# Swapping residues in an antibody against a helix-turn-helix protein

The target is a helix-turn-helix domain-containing protein from Mycobacteriaceae.

Its sequence, possibly a single domain, is: MAIEDAASQRNQGNSLTAEVPPPSPWLTRPELAERLRVTVSTLASWASSGIGPRYARFGKYARYRMSDVIAWEEAQLTGGESA

The binder is an antibody Fv that starts as: VH: EVQLLESGGGLVRPGGSLRLSCAASEFTFSDYKMVWVRQAPGKGLEWVSAISFSGGTTYYADSVKSRFTISRDNSKNTLYLQMNSLRAEDTAVYYCARDLQGLGIPLDLWGRGTLVTVSS VL: QSVLTQPPSVSAAPGQKVAVSCSGSSSYLGKLPVSWYQQLPGTAPKLLIYDDNKRPSGIPDRFSGSKSGTSATLGITGLQTGDEADYYCGTPNVDEDGGVFGGGTRLTVL

The two are predicted to dock like this:
Amino acid sequence: MAIEDAASQRNQGNSLTAEVPPPSPWLTRPELAERLRVTVSTLASWASSGIGPRYARFGKYARYRMSDVIAWEEAQLTGGESA
Amino acid sequence: EVQLLESGGGLVRPGGSLRLSCAASEFTFSDYKMVWVRQAPGKGLEWVSAISFSGGTTYYADSVKSRFTISRDNSKNTLYLQMNSLRAEDTAVYYCARDLQGLGIPLDLWGRGTLVTVSS
Amino acid sequence: QSVLTQPPSVSAAPGQKVAVSCSGSSSYLGKLPVSWYQQLPGTAPKLLIYDDNKRPSGIPDRFSGSKSGTSATLGITGLQTGDEADYYCGTPNVDEDGGVFGGGTRLTVL
């Protein structure tokens, strides 16, 4: 694979991926429940308690950005390296 | 090049069934929600159905609810639409599309479409 | 789709500019991102604009998008005969999980 270190014009513009990756996708509350293996009502309870992954409201429905979900999952890790 | 390719369209009588397939290539299929959009001849685009990354959650327009079933097989990079109890108003080109942001729209990648004709 | 309203047709001469409008409620266009699609005759739609004003890779900068209040606009400058197509706006659906499209606008390049 060619390493990109220069303007795409010099590299014929065909190299991959001076491109920005697509934005992190959004999940609905049912989709997040499926991912976390919890109920939709658990996610609603977390939201009202001010815990759980952060979300935005699109109309009346909560939406969760995948990058925020992943950050929240990482923050939940416990019991790892004790040393 | 990333691609979506629909198949399974054809002529069917009212009340009949068809199963559409959409083969995906050159991208990580399981990273995207997928959508079906249809277009009746001479008409505009109509959003039909969507499915979550894993296939565990599905969404349908009211016009097709209970008659159509969306599914996916991530090991085969394939999206499906099972269409039952077909009606004349289901006559359309059916497009498979990739959901860029997981919101149902925008759709950044489209197949070329497959024609379903429902006629007596 | 009574949710998003587009004029049925617009026209302009080669080299001119044109705007295609998309109107909706404040709960849709006032709060949700708009995308635009080009459908050339006999082909599948293609994404032109997303997030109100962003172009995917490969879309020339003579295509632009803007949104103000409850109205969104697709602008096309330097019109070419190859721009003759149907143009659709679309947004996520706030009341259900899914999307909605406008009725489409036919652009004729005279």

The site on the target includes helical residues Pro30, Glu31 and Glu34, strand residues Phe58, Tyr61 and Arg63, and a proline-rich loop leading through Trp26 to Thr28.

Binder residues carry H: for the heavy chain or L: for the light chain and are numbered sequentially along each. Target residues have no prefix. Every structure here, and every gain, loss or unchanged result, is computed rather than measured.

## H:p.Thr57Val

What happens to binding when the binder carries H:p.Thr57Val?

Prediction: Binding probably improves.

In CDR-H2, threonine rests against Glu31 and hydrogen-bonds to Glu34. Valine gives up that bond but touches both Pro30 and Glu31, and a shift in pose brings H:Leu100 against Pro22. A nonpolar side chain seems to suit this part of the helix. This variant becomes the running best.

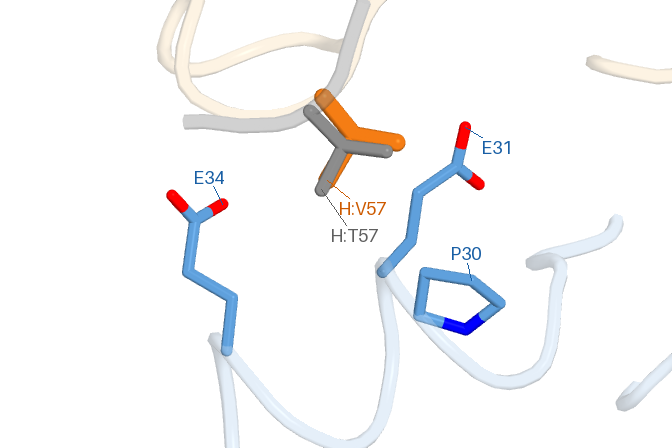
H:p.Thr57Val with Pro30, Glu31 and Glu34, showing the old side chain in gray, the new in orange and target residues in blue. The close-ups each come from a single predicted structure, whose polar contacts are dashed; the discussion ignores those that don't recur across predictions.

## H:p.Tyr59Glu

Does H:p.Tyr59Glu reduce binding?

Prediction: Yes, it reduces it greatly.

This CDR-H2 tyrosine lies against Thr28 and Glu31 and hydrogen-bonds to both. Glutamate makes no lasting contact. Losing those interactions probably hurts, and Glu31 may repel the new charge. Tyrosine stays.

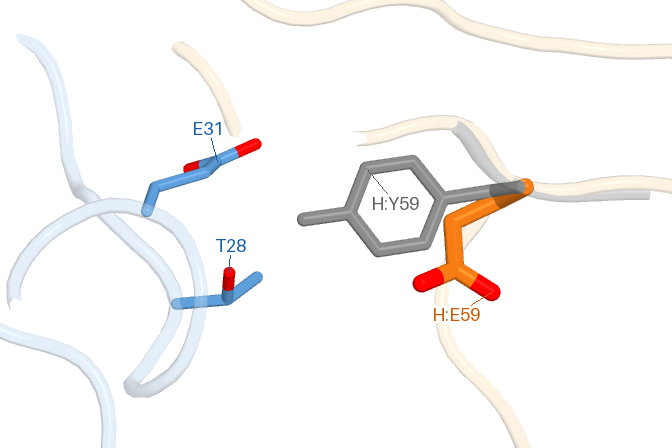
H:p.Tyr59Glu with target Thr28 and Glu31.

## H:p.Gln101Asn

Does H:p.Gln101Asn make the association less stable?

Prediction: No, stability is about the same.

This CDR-H3 residue hydrogen-bonds to Trp26 backbone to backbone, a link the shorter asparagine preserves. It also leans on Trp26, while H:Leu100 leaves Pro22. The swap is not kept.

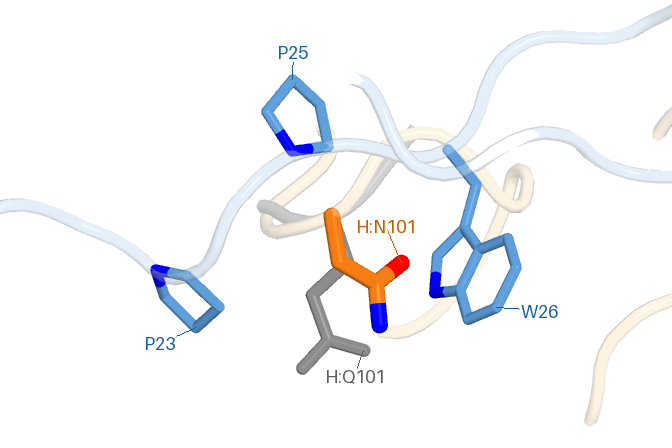
H:p.Gln101Asn with target Pro23, Pro25 and Trp26.

## L:p.Glu96Leu

What happens to binding with L:p.Glu96Leu?

Prediction: Binding probably stays level.

The CDR-L3 glutamate only grazes Tyr61, and leucine finds no steady partner, suggesting a peripheral position. Elsewhere, L:Asp97 meets Thr28 and H:Leu100 loses Pro22. The running best is unchanged.

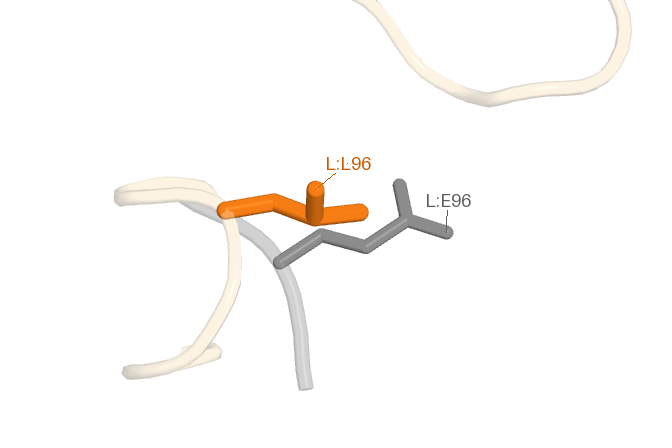
L:p.Glu96Leu, with the old binder overlaid on the new pose and no target residue near enough to draw.

## H:p.Leu103Glu

Does H:p.Leu103Glu reduce binding?

Prediction: Yes, by a wide margin.

This CDR-H3 leucine nestles against Trp26, Phe58 and Arg63. Glutamate keeps the aromatic contacts and hydrogen-bonds to Trp26, but loses Arg63 instead of forming a salt bridge. Placing a charge against aromatic rings probably costs more than the bond repays. Leucine stays.

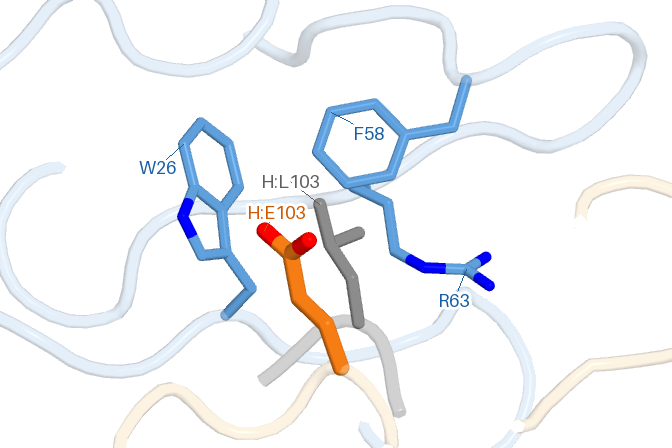
H:p.Leu103Glu with target Trp26, Phe58 and Arg63.

## H:p.Ser54Gln

Does H:p.Ser54Gln destabilize the association?

Prediction: No, stability is much the same.

In CDR-H2, serine's hydrogen bond to Glu34 gives way to glutamine packing there. H:Ser52 and the H:Gly56 backbone now bond to Glu34, and H:Phe53 reaches Met66. These gains may offset packing lost at Thr28, Pro22 and Arg63. The swap is set aside.

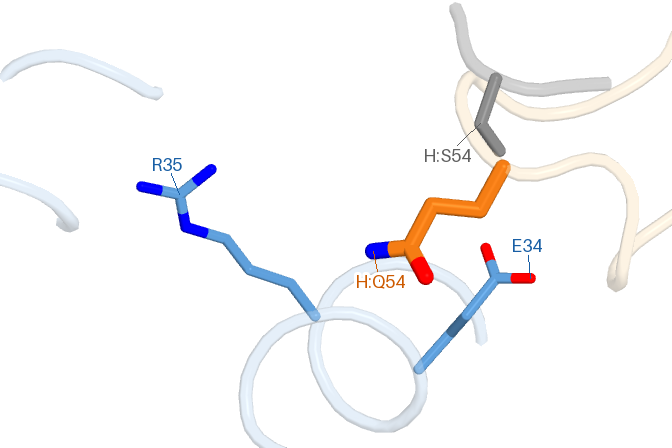
H:p.Ser54Gln with target Glu34 and Arg35.

## H:p.Lys33Arg

How does binding respond to H:p.Lys33Arg?

Prediction: It probably deteriorates sharply.

The CDR-H1 lysine lies along Glu31, forms a salt bridge with it and hydrogen-bonds to the Trp26 backbone. Arginine retains only the salt bridge and brings its positive charge near Arg63. Its broader tip apparently fits poorly, despite the unchanged charge. Lysine stays.

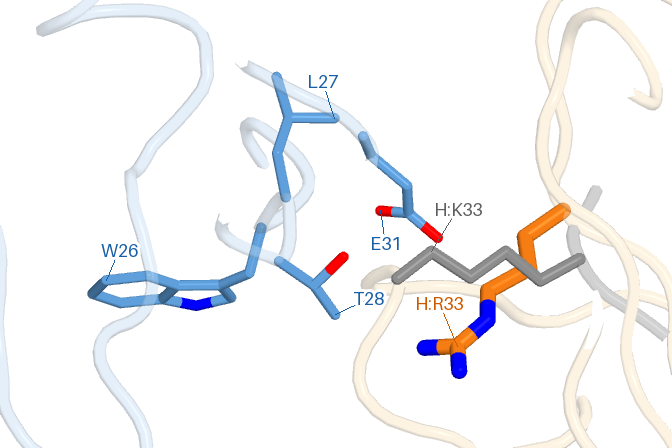
H:p.Lys33Arg with target Trp26, Leu27, Thr28 and Glu31.

## H:p.Leu100Ile

Does H:p.Leu100Ile reduce binding?

Prediction: No, binding holds.

Leucine in CDR-H3 rests on Pro22, whereas isoleucine merely brushes Pro25. The Pro22 contact therefore seems to contribute little. The running best keeps leucine.

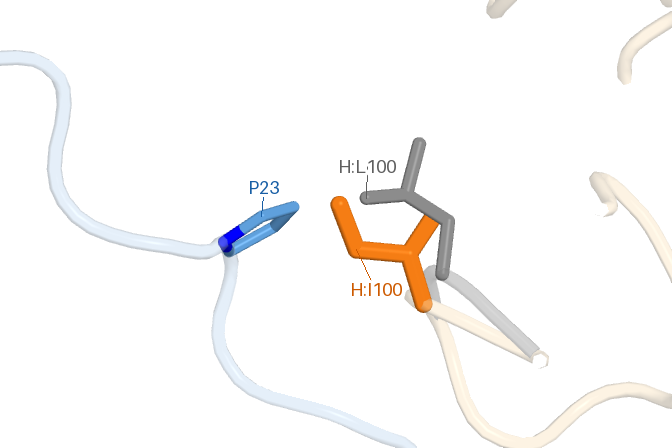
H:p.Leu100Ile with target Pro23, the old binder overlaid on the new pose.

## H:p.Gly102Leu

Does H:p.Gly102Leu make the association less stable?

Prediction: Yes, it becomes less stable.

This CDR-H3 glycine skims Pro25 and Trp26. Leucine reaches Pro23, but H:Lys33 loses its Trp26 bond and Glu31 packing, and H:Phe53 leaves Pro25. The added bulk may displace more useful contacts. Glycine stays.

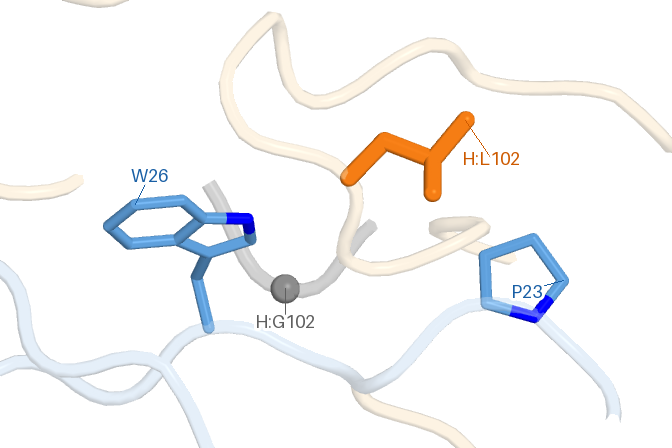
H:p.Gly102Leu with target Pro23 and Trp26, the old binder overlaid on the new pose.

## H:p.Tyr59Lys

What happens to binding with H:p.Tyr59Lys?

Prediction: Binding probably deteriorates greatly.

Lysine replaces none of tyrosine's contacts with Thr28 and Glu31, though H:Phe53 gains Met66 and the H:Gly56 backbone bonds to Glu34. Since either charge fares badly here, the ring and hydroxyl are probably what matter. The swap is dropped.

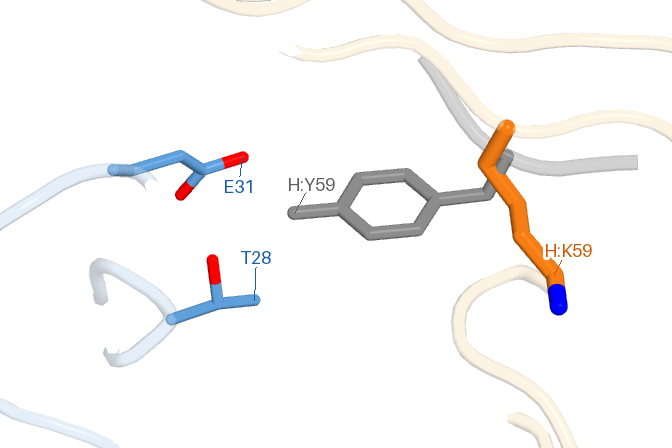
H:p.Tyr59Lys with target Thr28 and Glu31.

## H:p.Gly102Ala

Does H:p.Gly102Ala reduce binding?

Prediction: Yes, it reduces it.

Alanine grazes Pro23 and Trp26, where glycine grazes Pro25 and Trp26. Other contacts form with Glu34 and Pro25, but H:Lys33 again loses Trp26, H:Phe53 loses Pro25 and H:Ser52 loses Glu31. Even a methyl group seems to disturb this loop, so glycine remains.

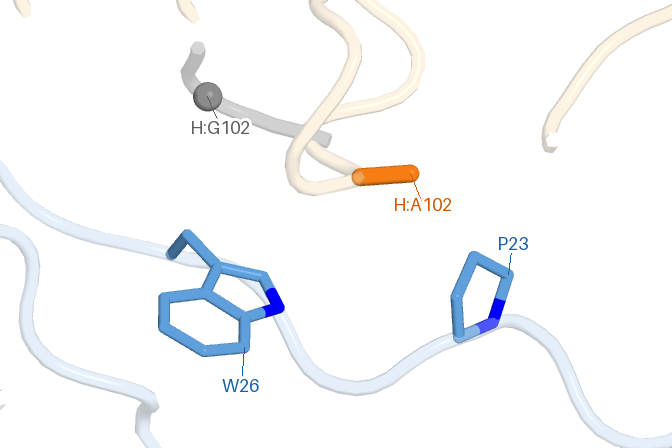
H:p.Gly102Ala with target Pro23 and Trp26, the old binder overlaid on the new pose.

## H:p.Leu100Val

Does H:p.Leu100Val destabilize the association?

Prediction: No, stability is about the same.

Valine trades leucine's packing against Pro22 for glancing contact with Pro22, Pro23 and Pro25. As with isoleucine, the exact nonpolar shape appears unimportant. The swap is not carried forward.

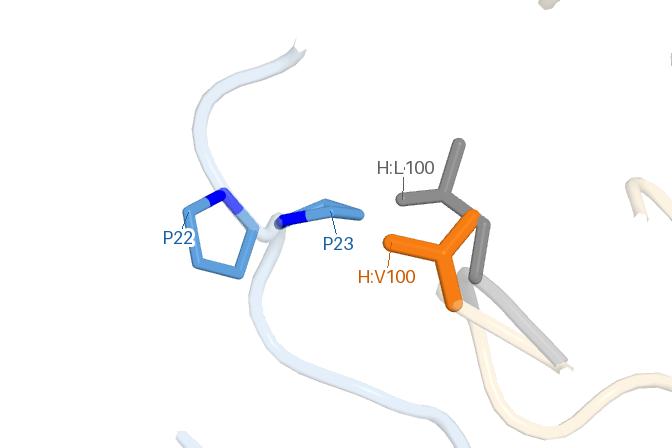
H:p.Leu100Val with target Pro22 and Pro23, the old binder overlaid on the new pose.

## H:p.Gln101Gly

How does binding respond to H:p.Gln101Gly?

Prediction: It probably deteriorates.

The backbone bond to Trp26 survives and H:Phe53 gains Leu27, so the contacts do not explain the decline. Glycine may leave the loop more flexible than glutamine or asparagine does. Glutamine stays.

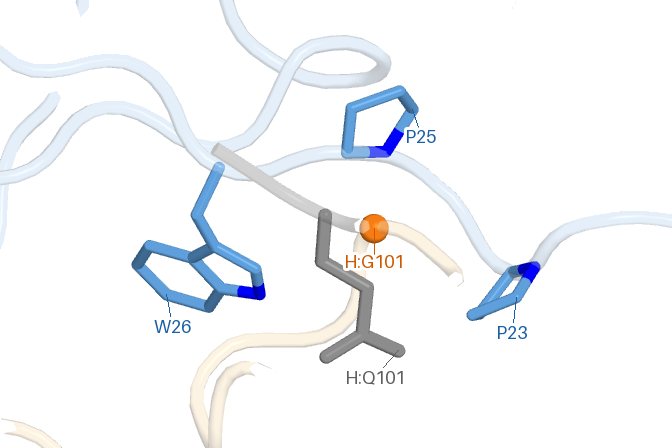
H:p.Gln101Gly with target Pro23, Pro25 and Trp26.

## H:p.Leu103Val

Does H:p.Leu103Val reduce binding?

Prediction: Yes, it reduces it sharply.

Valine still touches Trp26 and Phe58 but falls short of Arg63. Together with the glutamate variant, this suggests that the position needs both leucine's reach and its nonpolar character. Leucine is retained.

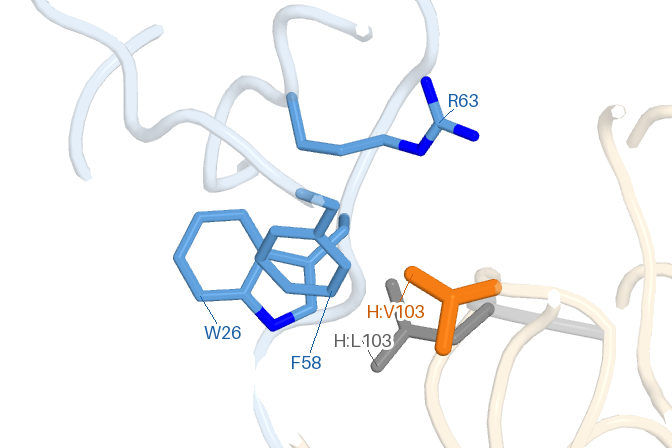
H:p.Leu103Val with target Trp26, Phe58 and Arg63, the old binder overlaid on the new pose.

## H:p.Val57Ile

Does H:p.Val57Ile make the association less stable?

Prediction: No, stability hardly changes.

Isoleucine covers Pro30 and Glu31 as valine does, while H:Leu100 slips off Pro22. The extra carbon seems to add little, and valine stays.

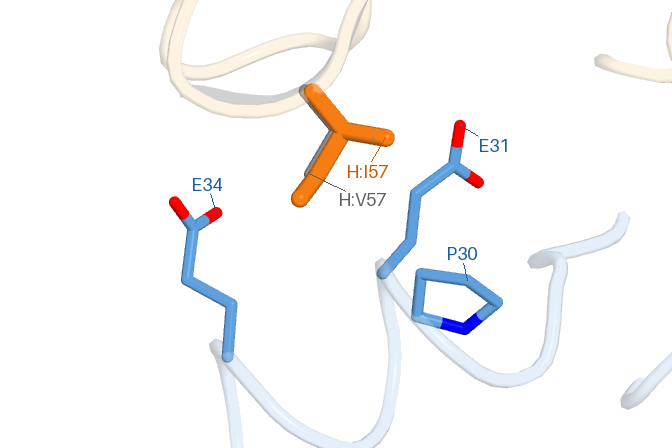
H:p.Val57Ile with target Pro30, Glu31 and Glu34, the old binder overlaid on the new pose.

## H:p.Ser52Thr

What happens to binding with H:p.Ser52Thr?

Prediction: Binding probably deteriorates.

Either residue sits against Glu31 at this CDR-H2 position, but with threonine, H:Tyr59 loses its packing against Thr28 and H:Leu100 leaves Pro22. The added methyl may nudge the interface out of alignment. Serine stays.

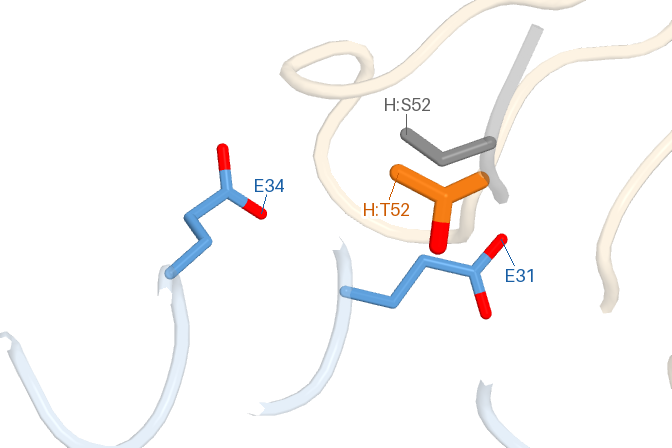
H:p.Ser52Thr with target Glu31 and Glu34.

## H:p.Gly104Phe

Does H:p.Gly104Phe reduce binding?

Prediction: No, it increases it.

This CDR-H3 glycine has no lasting contact with the target. Phenylalanine settles against Thr28, and the other contacts survive a shift in pose. The ring probably fills unused space. This variant becomes the running best.

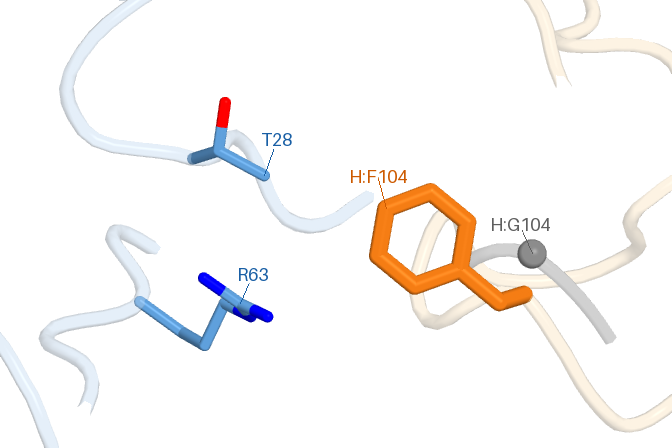
H:p.Gly104Phe with target Thr28 and Arg63.

## H:p.Thr57Val with H:p.Gly104Phe

The overall best design carries both swaps: VH: EVQLLESGGGLVRPGGSLRLSCAASEFTFSDYKMVWVRQAPGKGLEWVSAISFSGGVTYYADSVKSRFTISRDNSKNTLYLQMNSLRAEDTAVYYCARDLQGLFIPLDLWGRGTLVTVSS VL: QSVLTQPPSVSAAPGQKVAVSCSGSSSYLGKLPVSWYQQLPGTAPKLLIYDDNKRPSGIPDRFSGSKSGTSATLGITGLQTGDEADYYCGTPNVDEDGGVFGGGTRLTVL

It is predicted to bind far better than the starting design, and its interface is modelled with confidence. H:Thr28 now hydrogen-bonds to target Glu19 and H:Tyr32 rests on Pro22, although H:Asp31 sits near the like-charged Glu19.

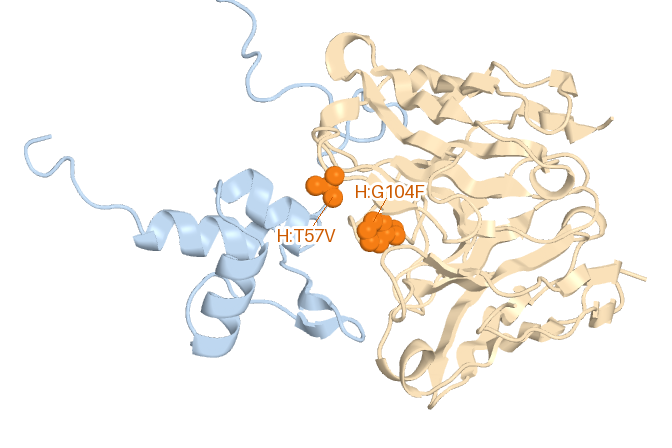
The final complex, with the target pale blue, the binder pale orange and the side chains from H:p.Thr57Val and H:p.Gly104Phe as orange spheres.

## What this target wants from a binder

The predictions favor an interface carried by H:Lys33, H:Tyr59 and H:Leu103. Lysine links Glu31 to the Trp26 backbone, tyrosine offers a ring and hydroxyl to target Thr28 and Glu31, and leucine spans Trp26, Phe58 and Arg63.

Around this core, they favor valine or isoleucine at H:57 against Pro30, and phenylalanine at H:104 against target Thr28. Glutamine and asparagine serve about equally at H:101, and the swaps tried at H:54, H:100 and L:96 make little difference.

The predictions argue against charged residues at H:59, glutamate or the shorter valine at H:103, and even the conservative arginine at H:33. Less strongly, they disfavor enlarging H:Ser52, adding a side chain to H:Gly102 or removing the one at H:101.